# Mutating a nanobody against a DUF2795 protein

The target is a DUF2795 domain-containing protein from Microbacterium: MLLSPTLDRFLASMEYPALRDDLLREAAREGLCTEDRALLESLPEQSYSAAWHIRYRLGRAALAEAFESRKPVAA

The starting nanobody, numbered sequentially along its chain: QVQLVESGGGSVQAGGSLRLSCAASGVLSGVIRLGWFRQAPGKQREFVAAIITVFDSTYYADSVKGRFTITRDNAKNTMYLQMDSLKPEDTAVYYCNARKASAPYKFPDYWGQGTQVTVSS

The two are predicted to dock like this:
Amino acid sequence: MLLSPTLDRFLASMEYPALRDDLLREAAREGLCTEDRALLESLPEQSYSAAWHIRYRLGRAALAEAFESRKPVAA
Amino acid sequence: QVQLVESGGGSVQAGGSLRLSCAASGVLSGVIRLGWFRQAPGKQREFVAAIITVFDSTYYADSVKGRFTITRDNAKNTMYLQMDSLKPEDTAVYYCNARKASAPYKFPDYWGQGTQVTVSS
């Protein structure tokens, strides 16, 4: 799953609208793990109107990465 | 860390079917793609099928479209490859693969150990 249960609950519980910096500040205060906070850091610097808006942006980014070429590491 | 374990490989006659499984464990948050690749002797590893986990959309190499079906069971963290109408050209070691989102780190892809599929004519 792209979003951890902790991150998913965090997004549902935030007050909106929220700036990216607001999300990052609250994520640190609530002790979200490094990987969850990194996903939030990847968001464009803008205001987000609702949890669905953030989920959509993260989903679009994940789709783009899924098709990127990455060379396999030789055994 | 993600660990992947394949199973279900074996030998079958042309026209037959096999179902491969890939059990995933470890830290699975951030996984954006689950997939299958294969490598025949003397050939480079090639893409077979993938699920994009965000949208549950599926993608297939042209050589397997209509014959192979990739699915997953989220409750069991297991991905499947149903292989029908098998051909000798499908003979290869099949590897399951997981890709994580690259923020903030560009993680390497994760690979299973591989499972042998042999299709005799």
């Amino acid at each position: 799953m792209l979003l951890s249960p902790t991150l998913d609950r965090f997004l549902a519980s935030m007050e909106y609208p929220a700036l990216r910096d607001d999300l990052l500040r609250e994520a640190a205060r609530e002790g979200l793990c490094t990987e969850d906070r990194a996903l939030l850091e990847s968001l464009p610097e803008q205001s987000y109107s609702a949890a669905w808006h953030i989920r959509y942006r993260l989903g679009r980014a994940a789709l783009a990465e899924a098709f990127e070429s990455r060379k396999p590491v030789a055994a | 860390q993600v660990q992947l374990v394949e199973s279900g490989g074996g030998s079958v006659q042309a026209g037959g079917s096999l179902r491969l499984s890939c059990a995933a464990s470890g830290v699975l948050s951030g996984v954006i793609r689950l997939g299958w690749f294969r490598q025949a002797p003397g050939k480079q590893r090639e893409f077979v099928a993938a699920i994009i986990t965000v949208f549950d959309s599926t993608y297939y190499a042209d050589s397997v479209k209509g014959r192979f079906t990739i699915t997953r069971d989220n409750a069991k963290n297991t991905m499947y490859l149903q292989m029908d109408s098998l051909k000798p050209e499908d003979t290869a070691v099949y590897y399951c693969n997981a890709r994580k989102a690259s923020a903030p780190y560009k993680f390497p892809d994760y690979w299973g150990q591989g499972t042998q599929v042999t299709v005799s004519s």

All structures and binding outcomes here are computer predictions, not laboratory measurements.

## G30R/P108I

What happens when the binder takes G30R in CDR1 and P108I in CDR3? Each mutant is compared with the parent sequence, meaning the best design so far. Here that is the starting nanobody, which the prediction cannot place reliably on the target, so its residues have no known partners. The mutant ranks lower. Its position is just as uncertain, and no contact explains the drop.

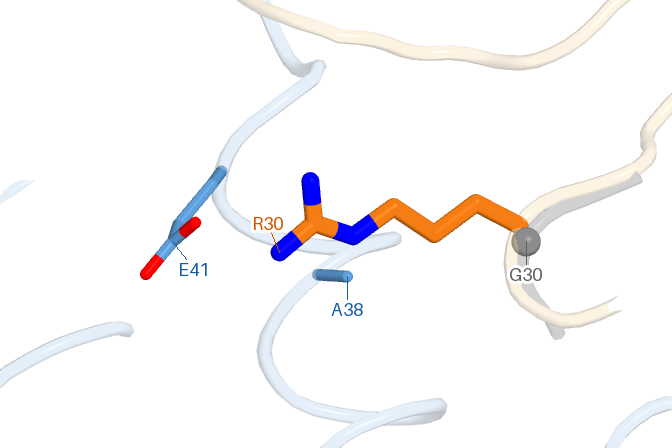
G30R near target A38 and E41, with the old binder overlaid on the new pose, the old side chain gray, the new one orange and target residues blue. In every panel, a dashed line is a polar contact in that particular model; some don't hold up in repeat predictions, and the text doesn't count them.

## S29D/F55H/R99H/S102T

How does the binder respond to S29D/F55H/R99H/S102T, which touches all three CDR loops? Predicted binding is weaker. The mutations add an acid, make an aromatic ring more polar and remove a dependable positive charge, but with no settled binding position, none can be singled out.

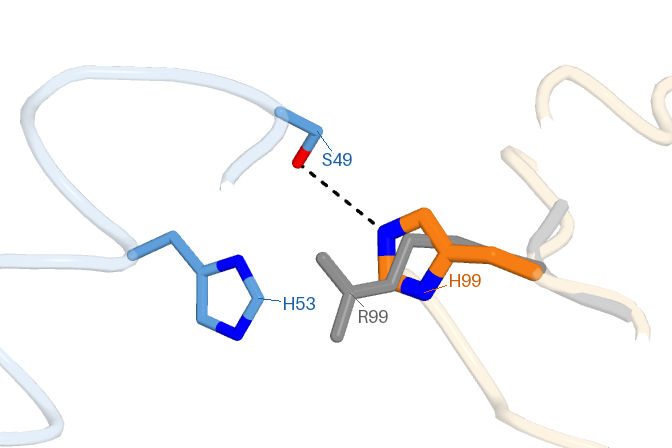
R99H near target S49 and H53, with the old binder overlaid on the new pose.

## I52V/R99A/K106T/F107W

What comes of I52V in CDR2 together with R99A/K106T/F107W in CDR3? This mutant scores below the parent sequence. It trades two basic side chains for small neutral ones and enlarges an aromatic, and a clear interface still fails to emerge.

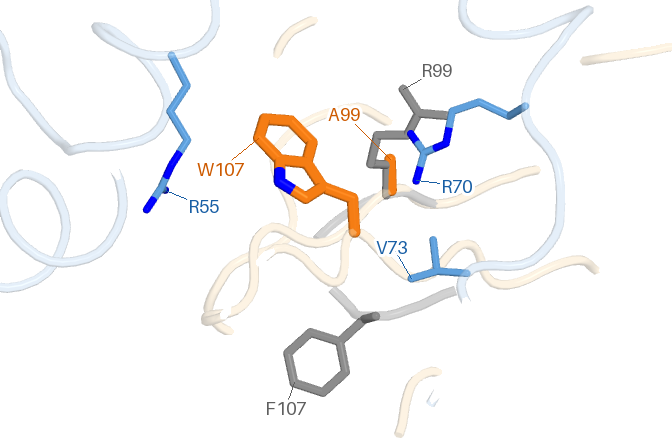
R99A and F107W with target R55, R70 and V73, the old binder overlaid on the new pose.

## I32P/F55Y

How do a proline in CDR1 and a tyrosine in CDR2, I32P/F55Y, affect the binder? The predicted effect is negative. Proline restricts the backbone and tyrosine adds a hydroxyl to the ring, though the modelled complex is too uncertain to show whether either matters.

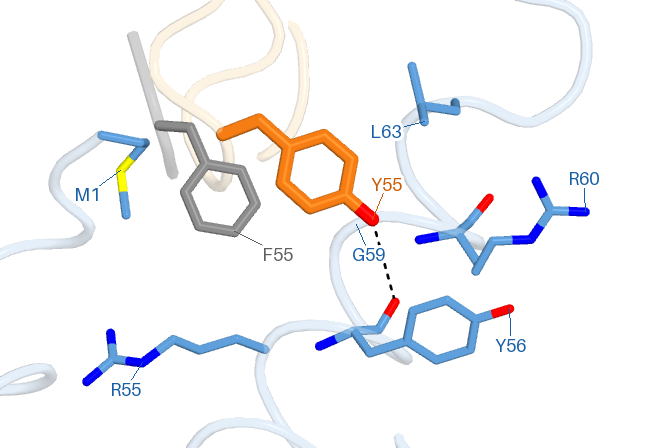
F55Y near target R55, Y56, R60 and L63, with the old binder overlaid on the new pose.

## F107M

What does F107M do alone in the binder's CDR3? It ranks lower. Since this is the only mutation, the starting sequence appears to prefer the rigid ring to flexible methionine here, although no trustworthy contacts show why.

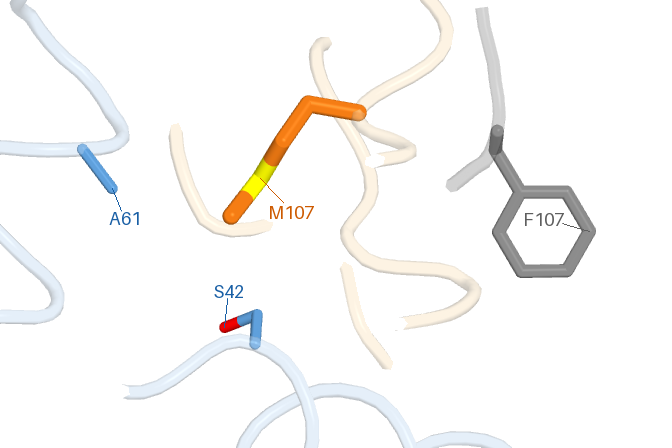
F107M near target S42 and A61, with the old binder overlaid on the new pose.

## Y59V/A101L

What if the binder's CDR2 loses bulk and its CDR3 gains some, through Y59V/A101L? Predicted binding weakens. The placement remains doubtful, and the loss of the tyrosine ring cannot be separated from the arrival of leucine.

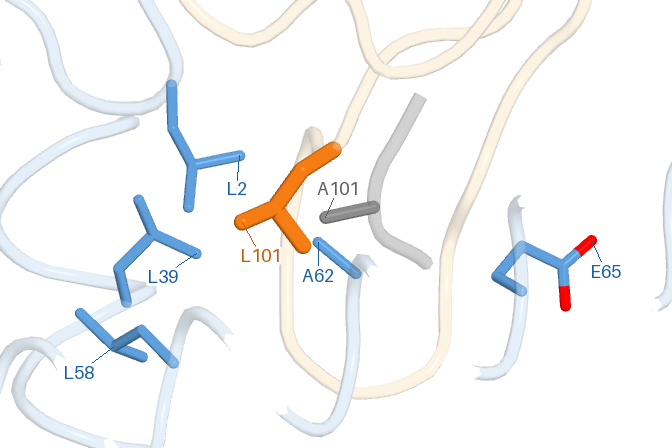
A101L among target L2, L39, L58, A62 and E65.

## K100Y/D109G

How does K100Y/D109G, which removes a positive and a negative charge from CDR3, compare? It scores below the parent sequence. The binder's net charge is unchanged, and its docking stays unresolved, leaving the cause open.

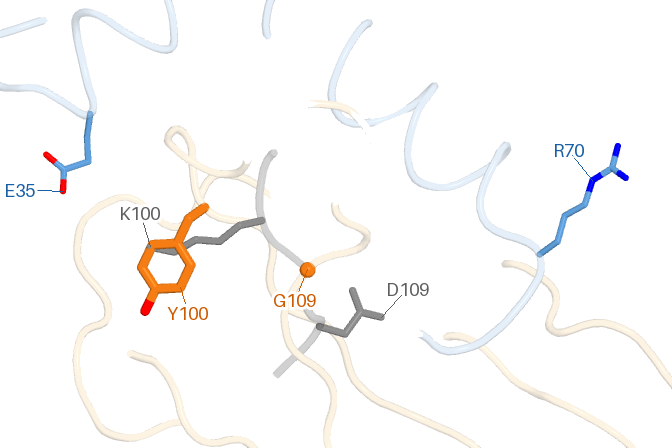
K100Y and D109G with target E35 and R70.

## R33S/R99L

What follows when R33S/R99L replaces an arginine in each of CDR1 and CDR3? The mutant ranks lower. The binder gives up two long hydrogen-bond donors, but there is no dependable model of what they might reach.

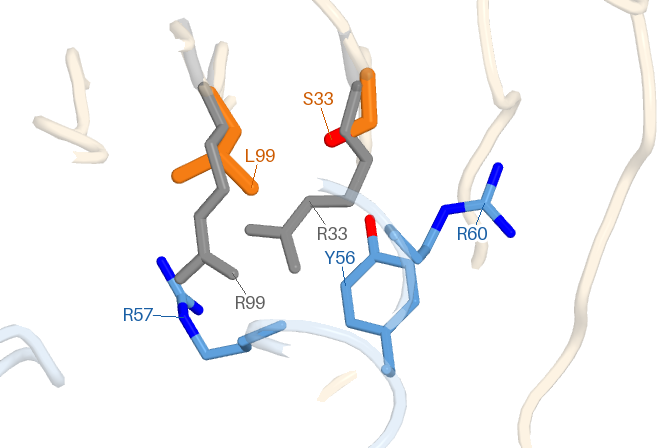
R33S and R99L near target Y56, R57 and R60, with the old binder overlaid on the new pose.

## V31D/K100W

What is the result of V31D/K100W, an acid in CDR1 and a large aromatic in CDR3? The predicted effect is negative. Both mutations lower the binder's net charge, though neither can be tied to a particular interaction.

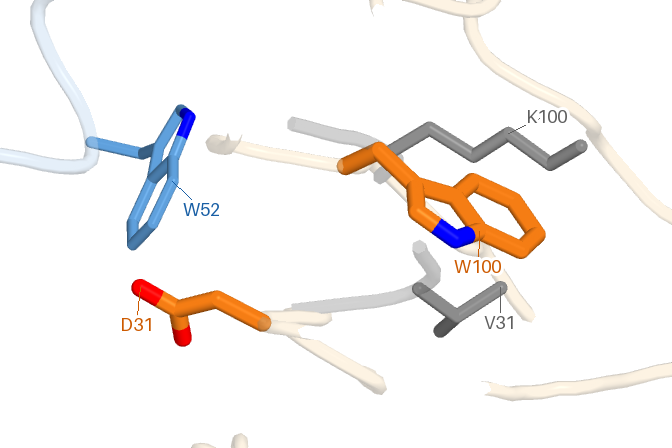
V31D and K100W with target W52, the old binder overlaid on the new pose.

## S29T/I52K/S102Y/F107V

How does the binder fare with S29T/I52K/S102Y/F107V? It scores below the parent sequence. CDR2 gains a charge and CDR3 has an aromatic ring in a different place, and once again the prediction offers no firm interface to interpret.

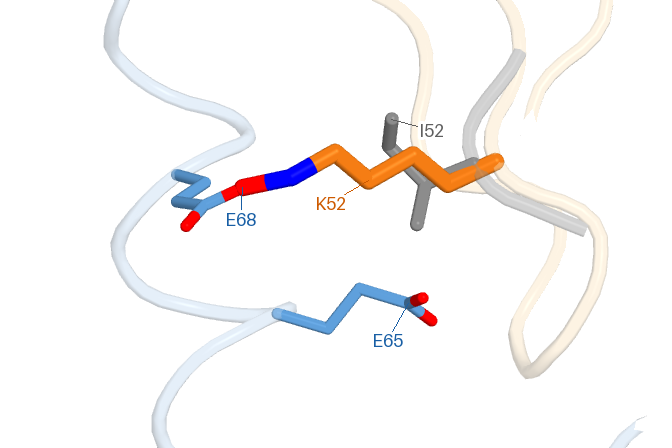
I52K near target E65 and E68, with the old binder overlaid on the new pose.

## S29I/A101F/Y105G/P108I

What about S29I in CDR1 with A101F/Y105G/P108I in CDR3, all at positions without established partners? Predicted binding is stronger, and this mutant becomes the parent sequence.

The binder now has a well-defined position. Its F101 lies against target L2, L39, A61, A62 and E65, a largely nonpolar patch where the small alanines plausibly leave room for a ring. Binder I29 rests on target S4, and the backbone of binder G105 hydrogen-bonds to target E65. Binder I108 has no consistent partner. Burying the phenylalanine is an appealing explanation, but the four mutations share the credit.

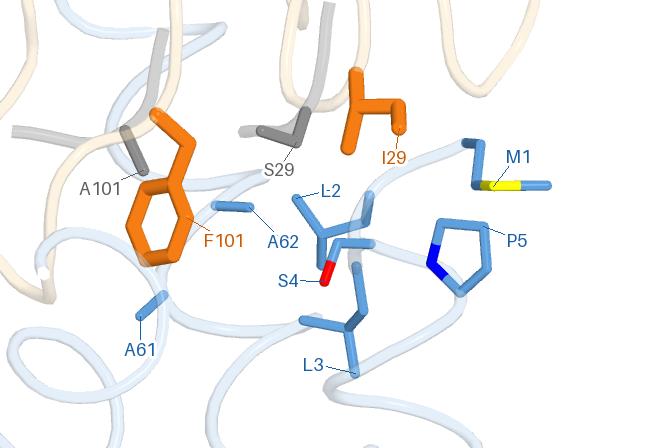
A101F and S29I with target M1 to P5, A61 and A62.

## G30R

What does G30R do by itself, when binder G30 already makes a backbone-to-backbone hydrogen bond with target M1? Predicted binding is essentially unchanged, so the mutation is not kept.

R30 preserves that bond, lies along target E35 and L39, and forms salt bridges with target E35 and D36. The charges are complementary, yet the ranking does not reward them. Perhaps the pairing only offsets the cost of taking charged groups out of water.

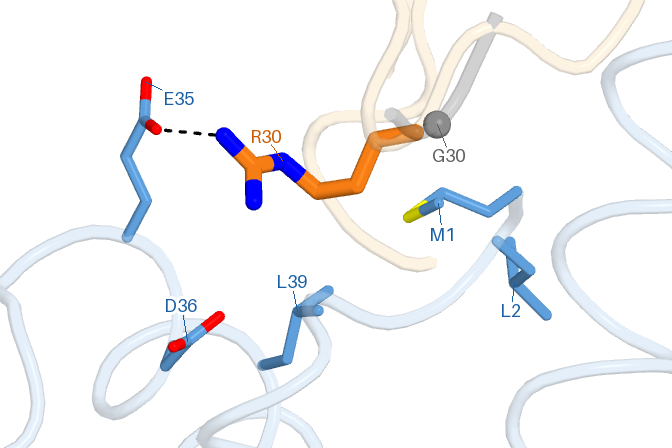
G30R with target M1, L2, E35, D36 and L39.

## F101I/S102D/P104S/G105S

How does CDR3 respond to F101I/S102D/P104S/G105S? In the parent sequence, binder F101 covers the patch around target L39 and A62, and binder S102 grazes target L39. Binder P104 meets target S42 and A61, while binder G105 bonds to target E65.

The mutant scores far below the parent sequence, and its placement is no longer reliable. Removing the ring, adding an acid and replacing both proline and glycine could alter the loop's shape as well as its nonpolar surface. The individual contributions are unknown.

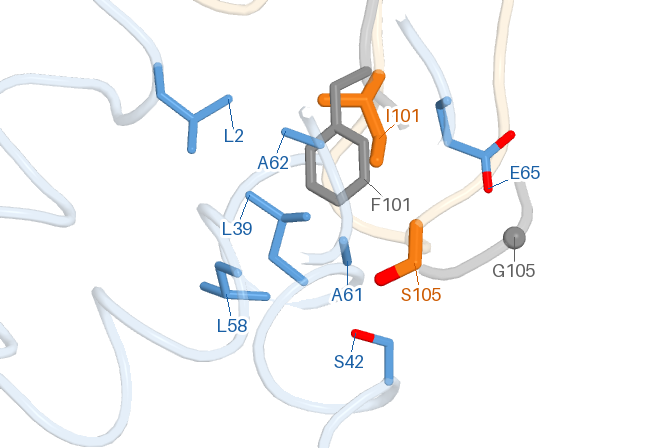
F101I and G105S with target L2, L39, S42, A61, A62 and E65.

## I29F/P104S

What does I29F/P104S do, given that binder I29 touches target S4 and binder P104 sits against target S42 and A61? The predicted effect is negative, and the docking becomes uncertain. Serine may leave CDR3 too flexible, which would fit both mutants carrying P104S. The larger ring at binder position 29 could also be responsible.

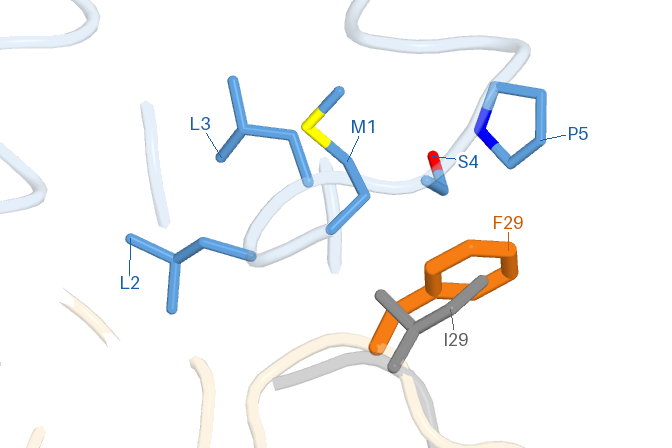
I29F beside target M1 to P5.

## S102L

What happens with S102L, at a CDR3 position where the binder's serine only brushes target L39? Predicted binding is much stronger, and the leucine is carried forward.

L102 itself makes just glancing contact with target L39 and V73, too little to explain so large a gain. Further along the loop, however, binder F107 now meets target K71 and forms a backbone-to-backbone hydrogen bond with target V73. The leucine may act indirectly, helping CDR3 settle against the target's C-terminal tail.

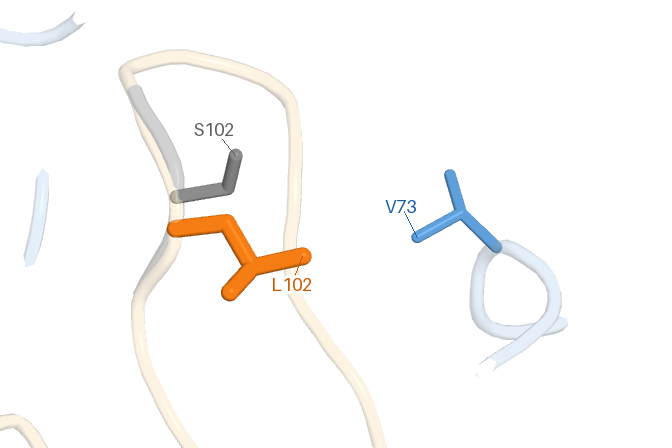
S102L with target V73.

## G30R/A103V

How does G30R/A103V compare with the new parent sequence? Binder G30 has its backbone bond to target M1, and binder A103 lightly touches target L39 and E65. The mutant ranks higher, and both mutations are kept.

R30 retains the backbone bond and again lies along target E35 and L39, with salt bridges to target E35 and D36. Binder V103 fits against target A38, L39 and S42, where its branched side chain can cover more helix surface than alanine. Because G30R alone was neutral earlier, valine is the likelier source of the gain. That remains an inference, as A103V is never tested alone and the background has changed.

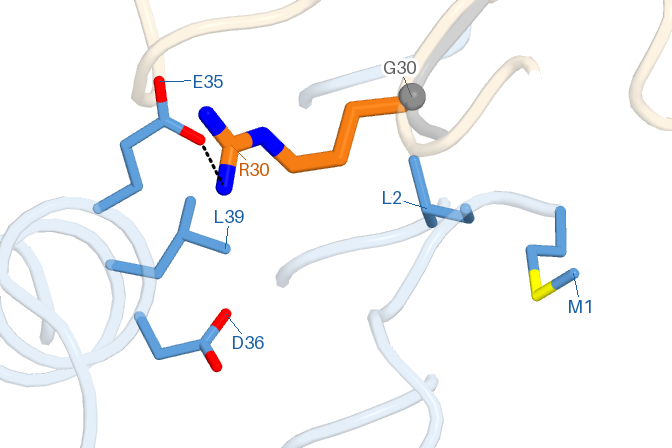
G30R alongside target M1, L2, E35, D36 and L39.

## R33P/I108F

What comes of R33P/I108F, where binder R33 hydrogen-bonds to the backbone of target A66 and binder I108 skims target A74 and A75? The predicted effect is strongly negative, and the binder loses its defined position. Proline cannot donate the arginine's hydrogen bond and may distort the end of CDR1. That makes it the more obvious suspect, though the added bulk of F108 is not cleared.

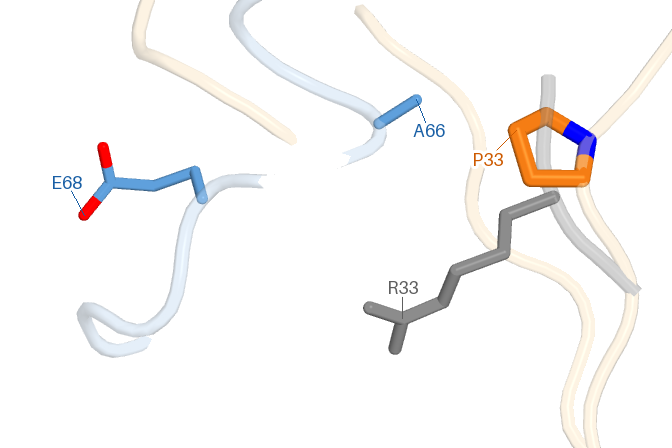
R33P with target A66 and E68.

## Y59W/G105P

What does Y59W/G105P do, with binder Y59 resting on target F67 and the backbone of binder G105 bonded to target E65? It ranks far lower, with no credible placement left. Proline lacks a backbone NH and cannot adopt many of glycine's conformations, so it may break the CDR3 turn. Tryptophan might also fit poorly against target F67, and the two effects cannot be separated.

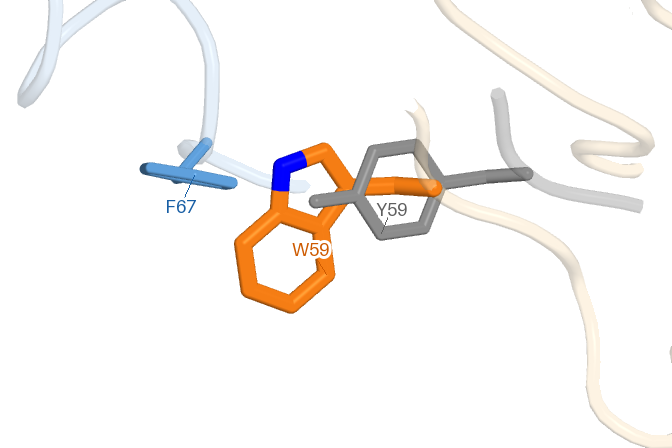
Y59W with target F67.

## I29F/V54R/F101M/F107L

How does I29F/V54R/F101M/F107L fare? Binder I29 touches target M1 and S4, and binder V54 touches target L63. Binder F101 lies on target L39, A61, A62 and E65, and binder F107 on target E65, E68 and P72.

Predicted binding is much weaker, even though new contacts appear. Binder F29 additionally reaches target L3 and P5. Binder L107 keeps the old partners and adds a backbone bond with target V73, while binder R30 gains one with target L2. Meanwhile, binder R54 leaves target L63 to touch target G59 and bond to its backbone. Binder M101 loses target L39, and binder P104 loses target S42. Giving up nonpolar contact with the helices probably outweighs the gains along the target's ends, but no single mutation can be blamed.

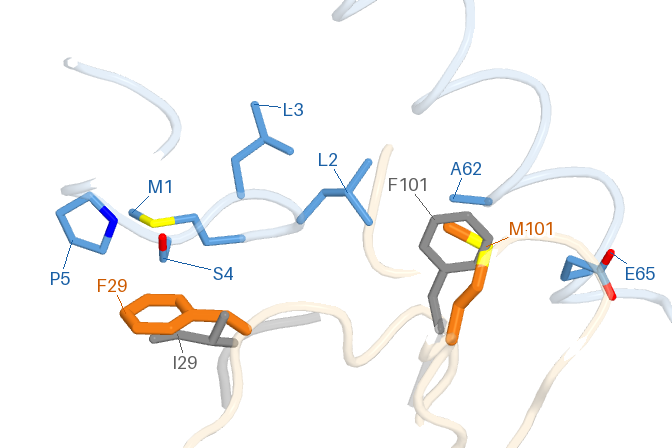
F101M and I29F with target M1 to P5, A62 and E65.

## What the predictions favor for this target

The best design carries S29I/G30R/A101F/S102L/A103V/Y105G/P108I and ranks far above the start, with a confidently modelled interface: QVQLVESGGGSVQAGGSLRLSCAASGVLIRVIRLGWFRQAPGKQREFVAAIITVFDSTYYADSVKGRFTITRDNAKNTMYLQMDSLKPEDTAVYYCNARKFLVPGKFIDYWGQGTQVTVSS

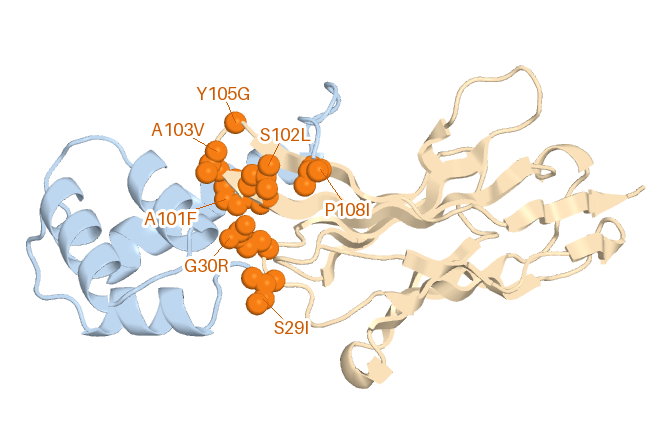
The whole final complex, with the target pale blue, the binder pale orange and side chains that differ from the start as orange spheres.

The predictions favor a nonpolar CDR3 laid across the target's helices. The binder uses an aromatic F101 against target L39, A61, A62 and E65, a compact V103 against target A38, L39 and S42, and P104 against target S42 and A61. G105 brings the binder's backbone to target E65, and binder F107 covers target E65, E68 and P72. Leucine at binder position 102 is the one gain isolated to a single mutation, despite little direct contact.

Hydrophobic and aromatic side chains extend this surface. Binder I32 meets target A62, E65 and A66, binder V54 and F55 meet target L63, and binder I52 and Y59 meet target F67. Binder I29 lies by target M1 and S4.

Basic residues supply polar links. Binder R33 bonds to the backbone of target A66, and binder R99 to that of target E65 and E68. Binder R30 and K100 pair with target E35, although adding the R30 salt bridges alone brings no predicted gain.

The mutations to be wary of are proline at binder positions 33 or 105, serine at 104, phenylalanine at 29, a charge at 54 and loss of the ring at 101. Each appears only alongside other mutations, so these cautions are tentative. Overall, the predictions favor preserving the shape of CDR3 and its nonpolar fit to the helices over collecting extra contacts at the edges.